# Tuning an antibody Fv against yeast TFIID subunit 14

The target is transcription initiation factor TFIID subunit 14 from Saccharomyces cerevisiae: SVKGSVDLEKLAFGLTKLNEDDLVGVVQMVTDNKTPEMNVTNNVEEGEFIIDLYSLPEGLLKSLWDYVKKNT

The starting Fv, numbered sequentially along each chain: VH: QVQLVQSGAEVKKPGASVKVSCKASGYTFTDYAISWVRQAPGQGIEWMGWIIPYNGNTNYAQKVQGRVTMTTDRSTSTAYMDLRSLRSDDTAVYYCARFDGLPNPFKFIFSKKDVWGQGTTVTVSS VL: DVVMTQSPLSLPVTLGQPASISCRSSQSIDGGFAYPYLNWFQQRPGQSPRRLIYKISNRDSGVPDRFSGSGSGTDFTLKISRVEAEDVGFYYCMQSLLLPLTFGGGTKVEIK

Co-folded model of the target and the binder:
Amino acid sequence: SVKGSVDLEKLAFGLTKLNEDDLVGVVQMVTDNKTPEMNVTNNVEEGEFIIDLYSLPEGLLKSLWDYVKKNT
Amino acid sequence: QVQLVQSGAEVKKPGASVKVSCKASGYTFTDYAISWVRQAPGQGIEWMGWIIPYNGNTNYAQKVQGRVTMTTDRSTSTAYMDLRSLRSDDTAVYYCARFDGLPNPFKFIFSKKDVWGQGTTVTVSS
Amino acid sequence: DVVMTQSPLSLPVTLGQPASISCRSSQSIDGGFAYPYLNWFQQRPGQSPRRLIYKISNRDSGVPDRFSGSGSGTDFTLKISRVEAEDVGFYYCMQSLLLPLTFGGGTKVEIK
Repeated sequence: SVKGSVDLEKLAFGLTKLNEDDLVGVVQMVTDNKTPEMNVTNNVEEGEFIIDLYSLPEGLLKSLWDYVKKNT
Repeated sequence: QVQLVQSGAEVKKPGASVKVSCKASGYTFTDYAISWVRQAPGQGIEWMGWIIPYNGNTNYAQKVQGRVTMTTDRSTSTAYMDLRSLRSDDTAVYYCARFDGLPNPFKFIFSKKDVWGQGTTVTVSS
Repeated sequence: DVVMTQSPLSLPVTLGQPASISCRSSQSIDGGFAYPYLNWFQQRPGQSPRRLIYKISNRDSGVPDRFSGSGSGTDFTLKISRVEAEDVGFYYCMQSLLLPLTFGGGTKVEIK
């Protein structure tokens, strides 16, 4: 599926290829740009971090895609 | 709290079938694959296969291919493992587990904690 | 199938001393662009397994820092820097790069 100019399946797959340090950058980017419409779970007790990519604004999706391309 | 709770112990004769259930709670059931593994008495861990609840896709280990069927019921958040044509060497503790799996096509999921059921002992004896 | 071979099979250790467990895969599991999919599990007596390490060297949530993983290619190691009584049990490596997922044969850690 595509939202804006970003293919969400390719983004999801690309995010899984990031090393742990670069993944921290993703967490920071999402956290710094959080809006009420975004569905993001950071459950430290259960060790879960979940991003509903479809809930992200198009600008943030493009930033994440650019980040993934740069670091993979 | 995230849990996987399995059905109780089973005693079966050779040639019979067994169906073990694994009820998930505390998380979105379709976000993770469910693996089934088994451990024979005094032995190591053997992966039997997995199921992706999102789309029902399965992958079975060759040793049990043709004898196993894995299914889910999304309305009850329950996974099932049905093993047919039982033999004495199927005697084992069977576990369901959520550890590695394919991501949801629309979600990025990262987890630093696996979850295992409590185990279901299946004894196959004549 | 990728065969995972562990050594030793039995590892008696003195409380407070280090322990080291080796896992060797029958083919490389950290090649190309794929992230390494080498995991370590602990199974305490009478309990379900619990993952300690994923992607060779990353500790799962709540795993003490006395556990560390290392390795590359076909050769991987789990280390316990100072063995505690609660560390008794079986340890398994598992590769999750290729299907079927395959576990090592296990290493029994016990206090001597």

All structures and binding changes here are computed predictions, not measurements.

1. Problem: What does VH F106L + F108I, trading two CDR-H3 rings for aliphatic side chains, do? Solution: Predicted affinity falls. In the starting design, our first reference, VH Phe108 nestles against target Leu15, Thr16, Leu23 and Ile51, while VH Phe106 touches target Ser1. Their backbones hydrogen-bond to target Ile51 and Leu53, respectively. The mutant cannot be placed reliably, and the effects of the two swaps cannot be separated.

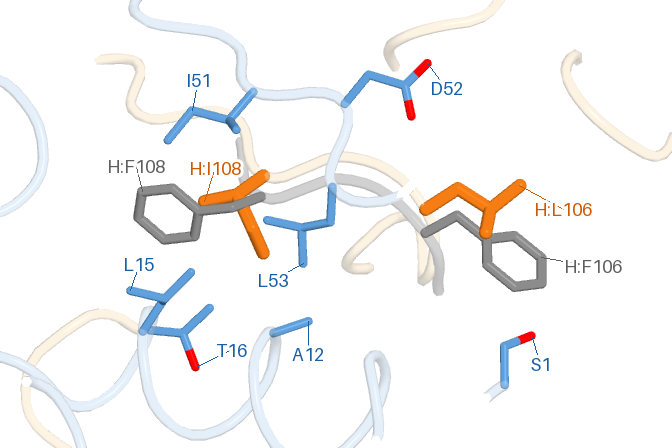
VH F106L + F108I near target Ser1, Leu15 and Ile51, with old side chains gray, new ones orange and target residues blue. In every panel, a dashed line is a polar contact in that particular model; a bond that most other predictions lack is treated as absent in the text.

2. Problem: How does VH Y27N in CDR-H1 fare? Solution: It ranks far lower. VH Tyr27 has no consistent contact with the target and the mutant's binding mode is uncertain, so contacts do not explain the drop. The ring may support the antibody's own loop structure.

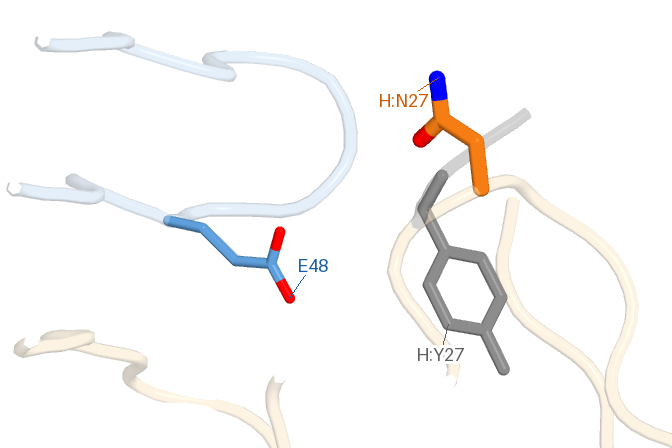
VH Y27N, shown with target Glu48.

3. Problem: What follows from VH F110P in CDR-H3? Solution: The swap is predicted to destabilize the complex severely. VH Phe110 leans on target Leu23 and shares a backbone hydrogen bond with target Phe49, whereas the mutant finds no dependable placement. Proline lacks an amide hydrogen and restricts the backbone, which probably spoils pairing with the target's strand.

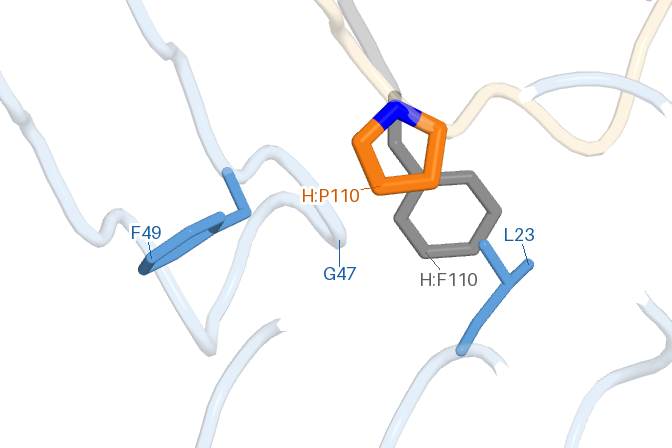
VH F110P beside target Leu23, Gly47 and Phe49.

4. Problem: What about adding a hydroxyl to that ring, with VH F110Y? Solution: Predicted affinity rises, and this mutant becomes the reference. VH Tyr110 keeps the contacts with target Leu23 and Phe49 and adds a hydrogen bond to target Glu20, which loses its salt bridge to VH Lys112. A ring with a polar edge seems to suit this spot between a leucine and a glutamate.

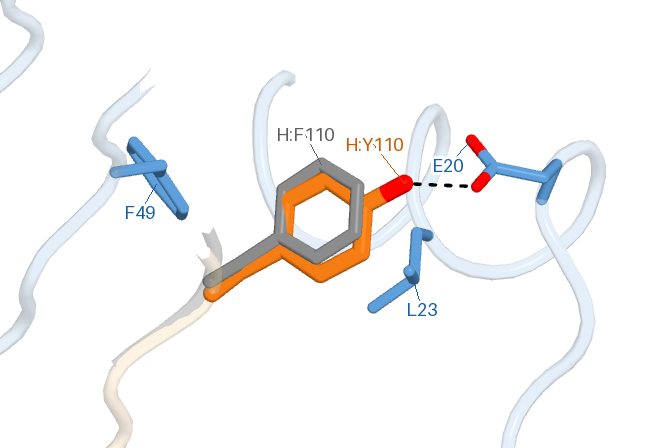
VH F110Y with target Glu20, Leu23 and Phe49.

5. Problem: How does a larger ring, VH F108W, compare? Solution: It ranks lower than the reference. VH Trp108 still packs against target Leu15, Leu23, Phe49 and Ile51, newly reaches Leu53, and hydrogen-bonds to Thr16 where phenylalanine packed against it. Added contacts need not mean a better fit, and the indole may crowd this hydrophobic pocket.

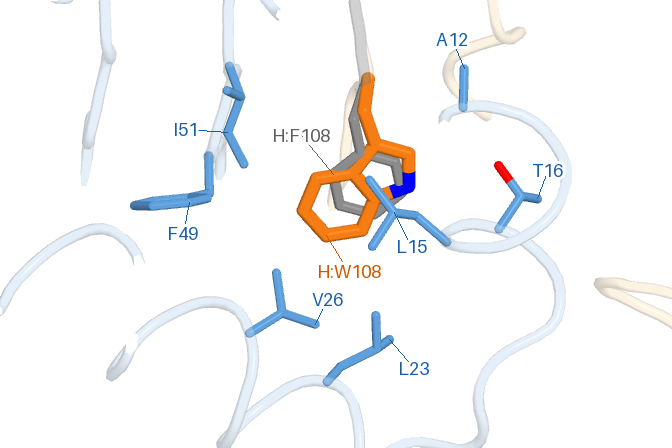
VH F108W among target Leu15, Thr16, Leu23, Phe49 and Ile51.

6. Problem: And tyrosine at the same position, VH F108Y? Solution: Predicted affinity decreases sharply. The ring keeps the same partners, but elsewhere the salt bridges from VH Arg98 to target Glu48 and from VH Lys113 to target Glu46 disappear, as does the packing of VH Val2 against Glu46. VL Tyr37 gains a contact with target Lys17. A hydroxyl is costly to bury, and accommodating it may shift the whole Fv.

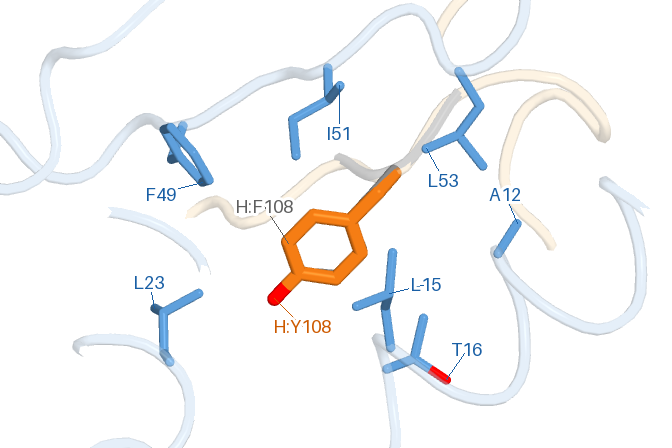
VH F108Y among target Leu15, Thr16, Leu23, Phe49 and Ile51.

7. Problem: What does a smaller polar ring, VH Y110H, do? Solution: It is predicted to be helpful and joins the reference. VH His110 retains the packing against target Leu23 and the backbone bond to target Phe49. The hydrogen bond to target Glu20 goes, as does a contact between VL Phe33 and target Lys17. These losses do not explain the gain, but they suggest that tyrosine's hydrogen bond is dispensable.

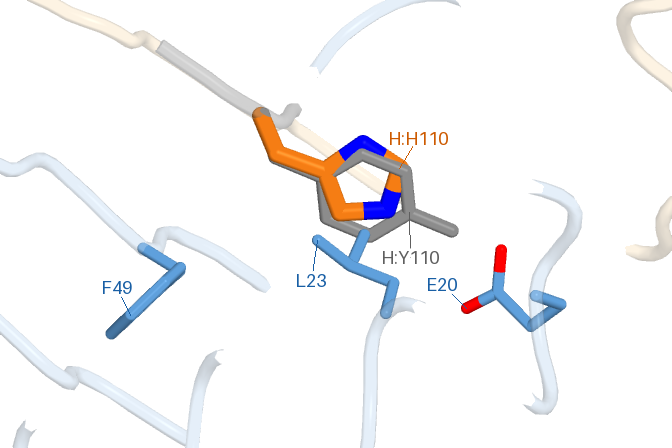
VH Y110H with target Glu20, Leu23 and Phe49.

8. Problem: What happens with VH F108L + VL Y35S, in CDR-H3 and CDR-L1? Solution: The mutant ranks much lower. VH Leu108 holds on to target Leu15, Phe49 and Ile51 but no longer reaches Thr16 or Leu23. VL Tyr35 also rests on target Thr16, whereas serine only grazes Asn19. New hydrogen bonds from VL Tyr37 and Lys55 to the target backbone do not make up the difference. Lost packing is a plausible cause, through either swap or both.

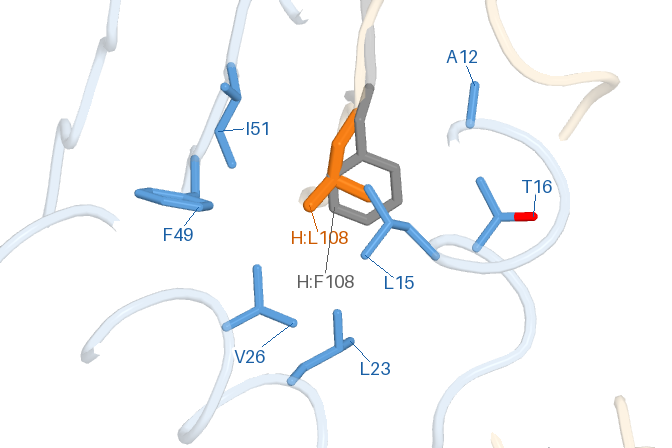
VH F108L with target Leu15, Thr16, Leu23, Phe49 and Ile51.

9. Problem: Where does VH G101S in CDR-H3 land? Solution: Predicted affinity is essentially unchanged, so the reference keeps glycine. Neither residue makes lasting contact with the target. VL Phe33 regains its contact with target Lys17, to no evident benefit.

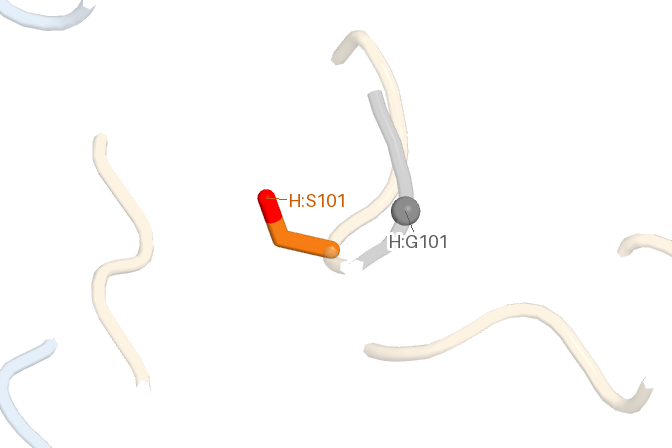
VH G101S, with no target residue close enough to draw.

10. Problem: What comes of VH F106S + VL F33D, replacing rings in CDR-H3 and CDR-L1 with small polar groups? Solution: The pair is predicted to stabilize the complex, and both swaps enter the reference. VH Ser106 preserves the backbone bond to target Leu53, which needs no ring. VL Phe33 lies against target Phe13, while aspartate only brushes Phe13 and Lys17. A negative charge near that lysine might help, but neither swap is tested alone.

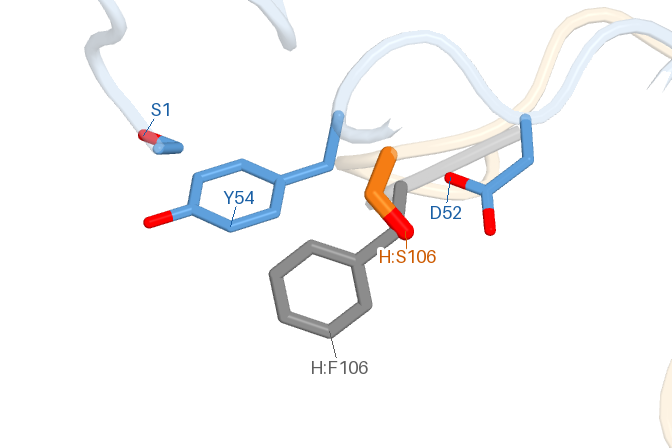
VH F106S near target Ser1, Asp52 and Tyr54.

11. Problem: How does VH S111D + VL K55R, in CDR-H3 and CDR-L2, perform? Solution: Predicted affinity falls steeply. VL Arg55 keeps lysine's bond to the backbone of target Thr16, adds one to that of Leu18, and forms a salt bridge with Glu20. However, where VH Ser111 only skims target Gly47, aspartate presses against target Glu48, and VH Lys113 loses its packing against target Glu46. Repulsion between the two acids may outweigh the gains, though the swaps are not separated.

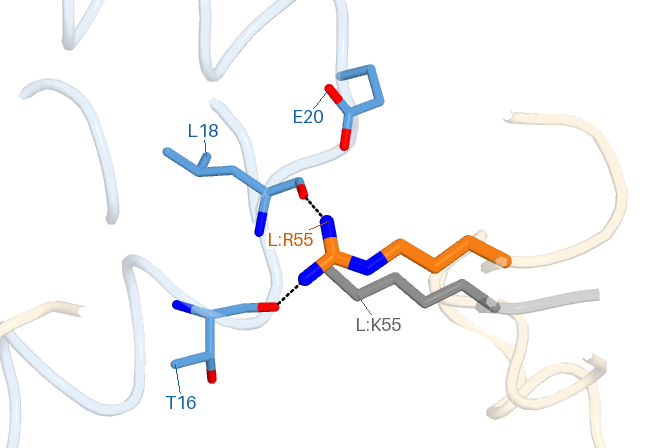
VL K55R with target Thr16, Leu18 and Glu20.

12. Problem: What is the effect of VH F108K? Solution: It is predicted to be very harmful. Phenylalanine fills the pocket between the target's helices and strand, and with lysine no trustworthy bound arrangement emerges. Burying a charge among those hydrophobic side chains is probably too costly.

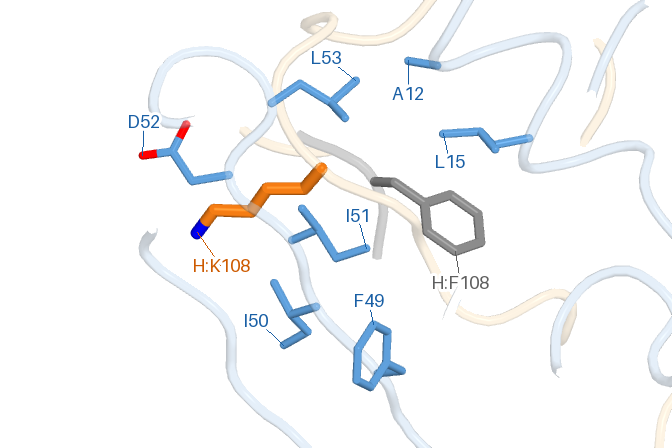
VH F108K near target Leu15, Phe49 and Ile51.

13. Problem: What about the neighboring swap, VH K107W? Solution: This mutant ranks far below the reference. VH Lys107 lies against target Asp52, and tryptophan spreads over Ile50 and Ile51 as well. VH Tyr32 gains a contact with target Ile50 and VH Ser106 a hydrogen bond to target Ser1, while VH Lys113 stops packing against target Glu46. A positive charge beside the aspartate may matter more than extra surface.

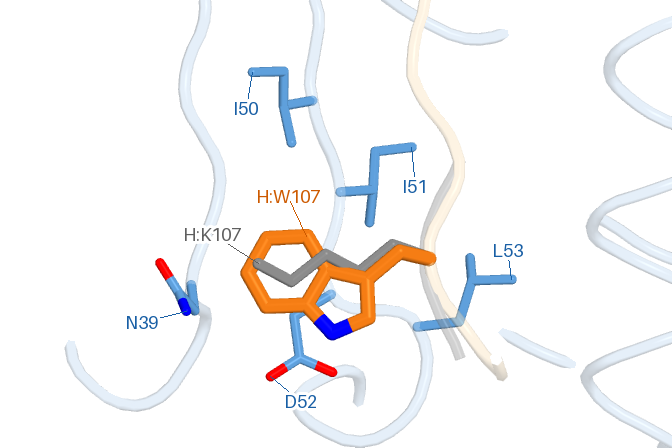
VH K107W alongside target Ile50, Ile51 and Asp52.

14. Problem: What does VH P105D + VL Y54D do, placing aspartates in CDR-H3 and the VL framework? Solution: Predicted affinity decreases. VH Pro105 makes only glancing contacts, while aspartate gains backbone-mediated hydrogen bonds with target Ser1 and Glu9. VL Asp54 gives up tyrosine's packing and hydrogen bond with target Glu20, which pairs with VH Lys112 again. Losing the tyrosine may be the larger cost, but either swap could contribute.

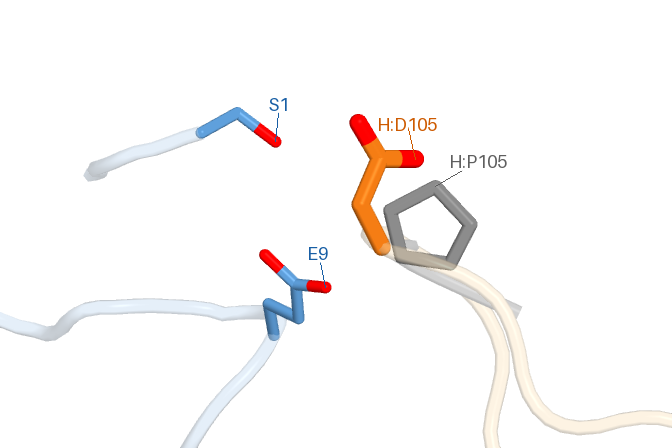
VH P105D with target Ser1 and Glu9.

15. Problem: How does VH Y32W in CDR-H1 compare? Solution: It is predicted to destabilize the complex. VH Tyr32 hydrogen-bonds to target Glu48, whereas tryptophan makes only faint contact with Glu48 and Ile50. Bulk apparently cannot replace a well-placed hydroxyl.

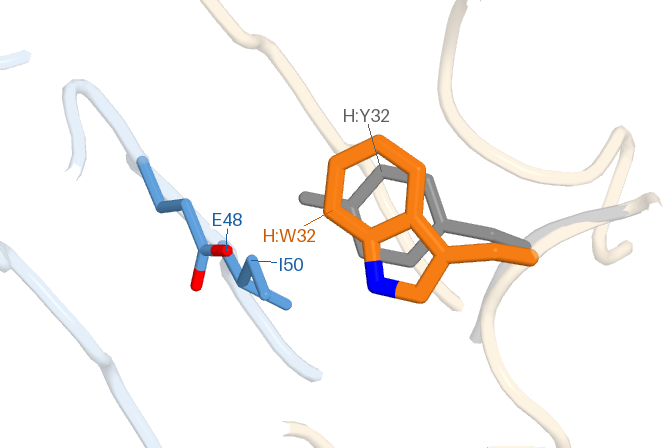
VH Y32W beside target Glu48 and Ile50.

The best design is mutant 10, which carries VH F106S + VH F110H + VL F33D relative to the start. It ranks far higher than the starting Fv, and its interface is predicted with confidence.

Its sequence: VH: QVQLVQSGAEVKKPGASVKVSCKASGYTFTDYAISWVRQAPGQGIEWMGWIIPYNGNTNYAQKVQGRVTMTTDRSTSTAYMDLRSLRSDDTAVYYCARFDGLPNPSKFIHSKKDVWGQGTTVTVSS VL: DVVMTQSPLSLPVTLGQPASISCRSSQSIDGGDAYPYLNWFQQRPGQSPRRLIYKISNRDSGVPDRFSGSGSGTDFTLKISRVEAEDVGFYYCMQSLLLPLTFGGGTKVEIK

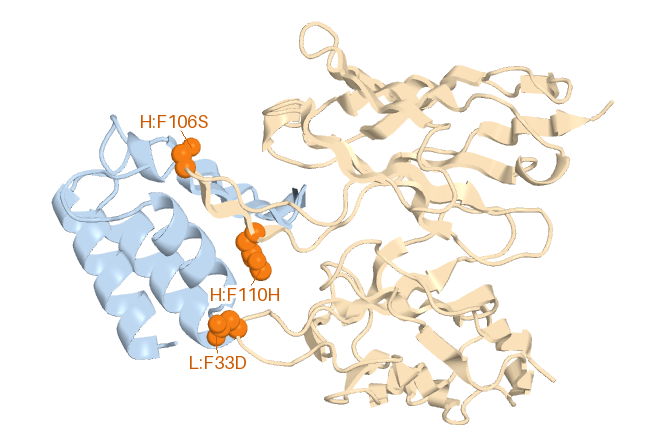
The final complex, with the target pale blue, the binder pale orange and side chains that differ from the start as orange spheres.

The predictions favor a CDR-H3 that runs along the target's strand, with the backbones of VH Ser106, Phe108, His110 and Lys112 bonded to target Leu53, Ile51, Phe49 and Gly47. Phenylalanine at VH 108 is the hydrophobic anchor, and every mutant replacing it ranks lower. VH 110 does best with a polar ring, especially histidine, and VH 107 prefers lysine to tryptophan. Small polar residues at VH 106 and VL 33 are favored as a pair.

Around this core, the favored design meets the target's acids with positive charges and hydroxyls: VH Lys113 at Glu46, VH Arg98 and Tyr32 at Glu48, and VL Tyr54 at Glu20. The predictions argue against proline at VH 110, extra bulk or polarity at VH 108, asparagine in place of VH Tyr27 and, more tentatively, an acid next to target Glu48.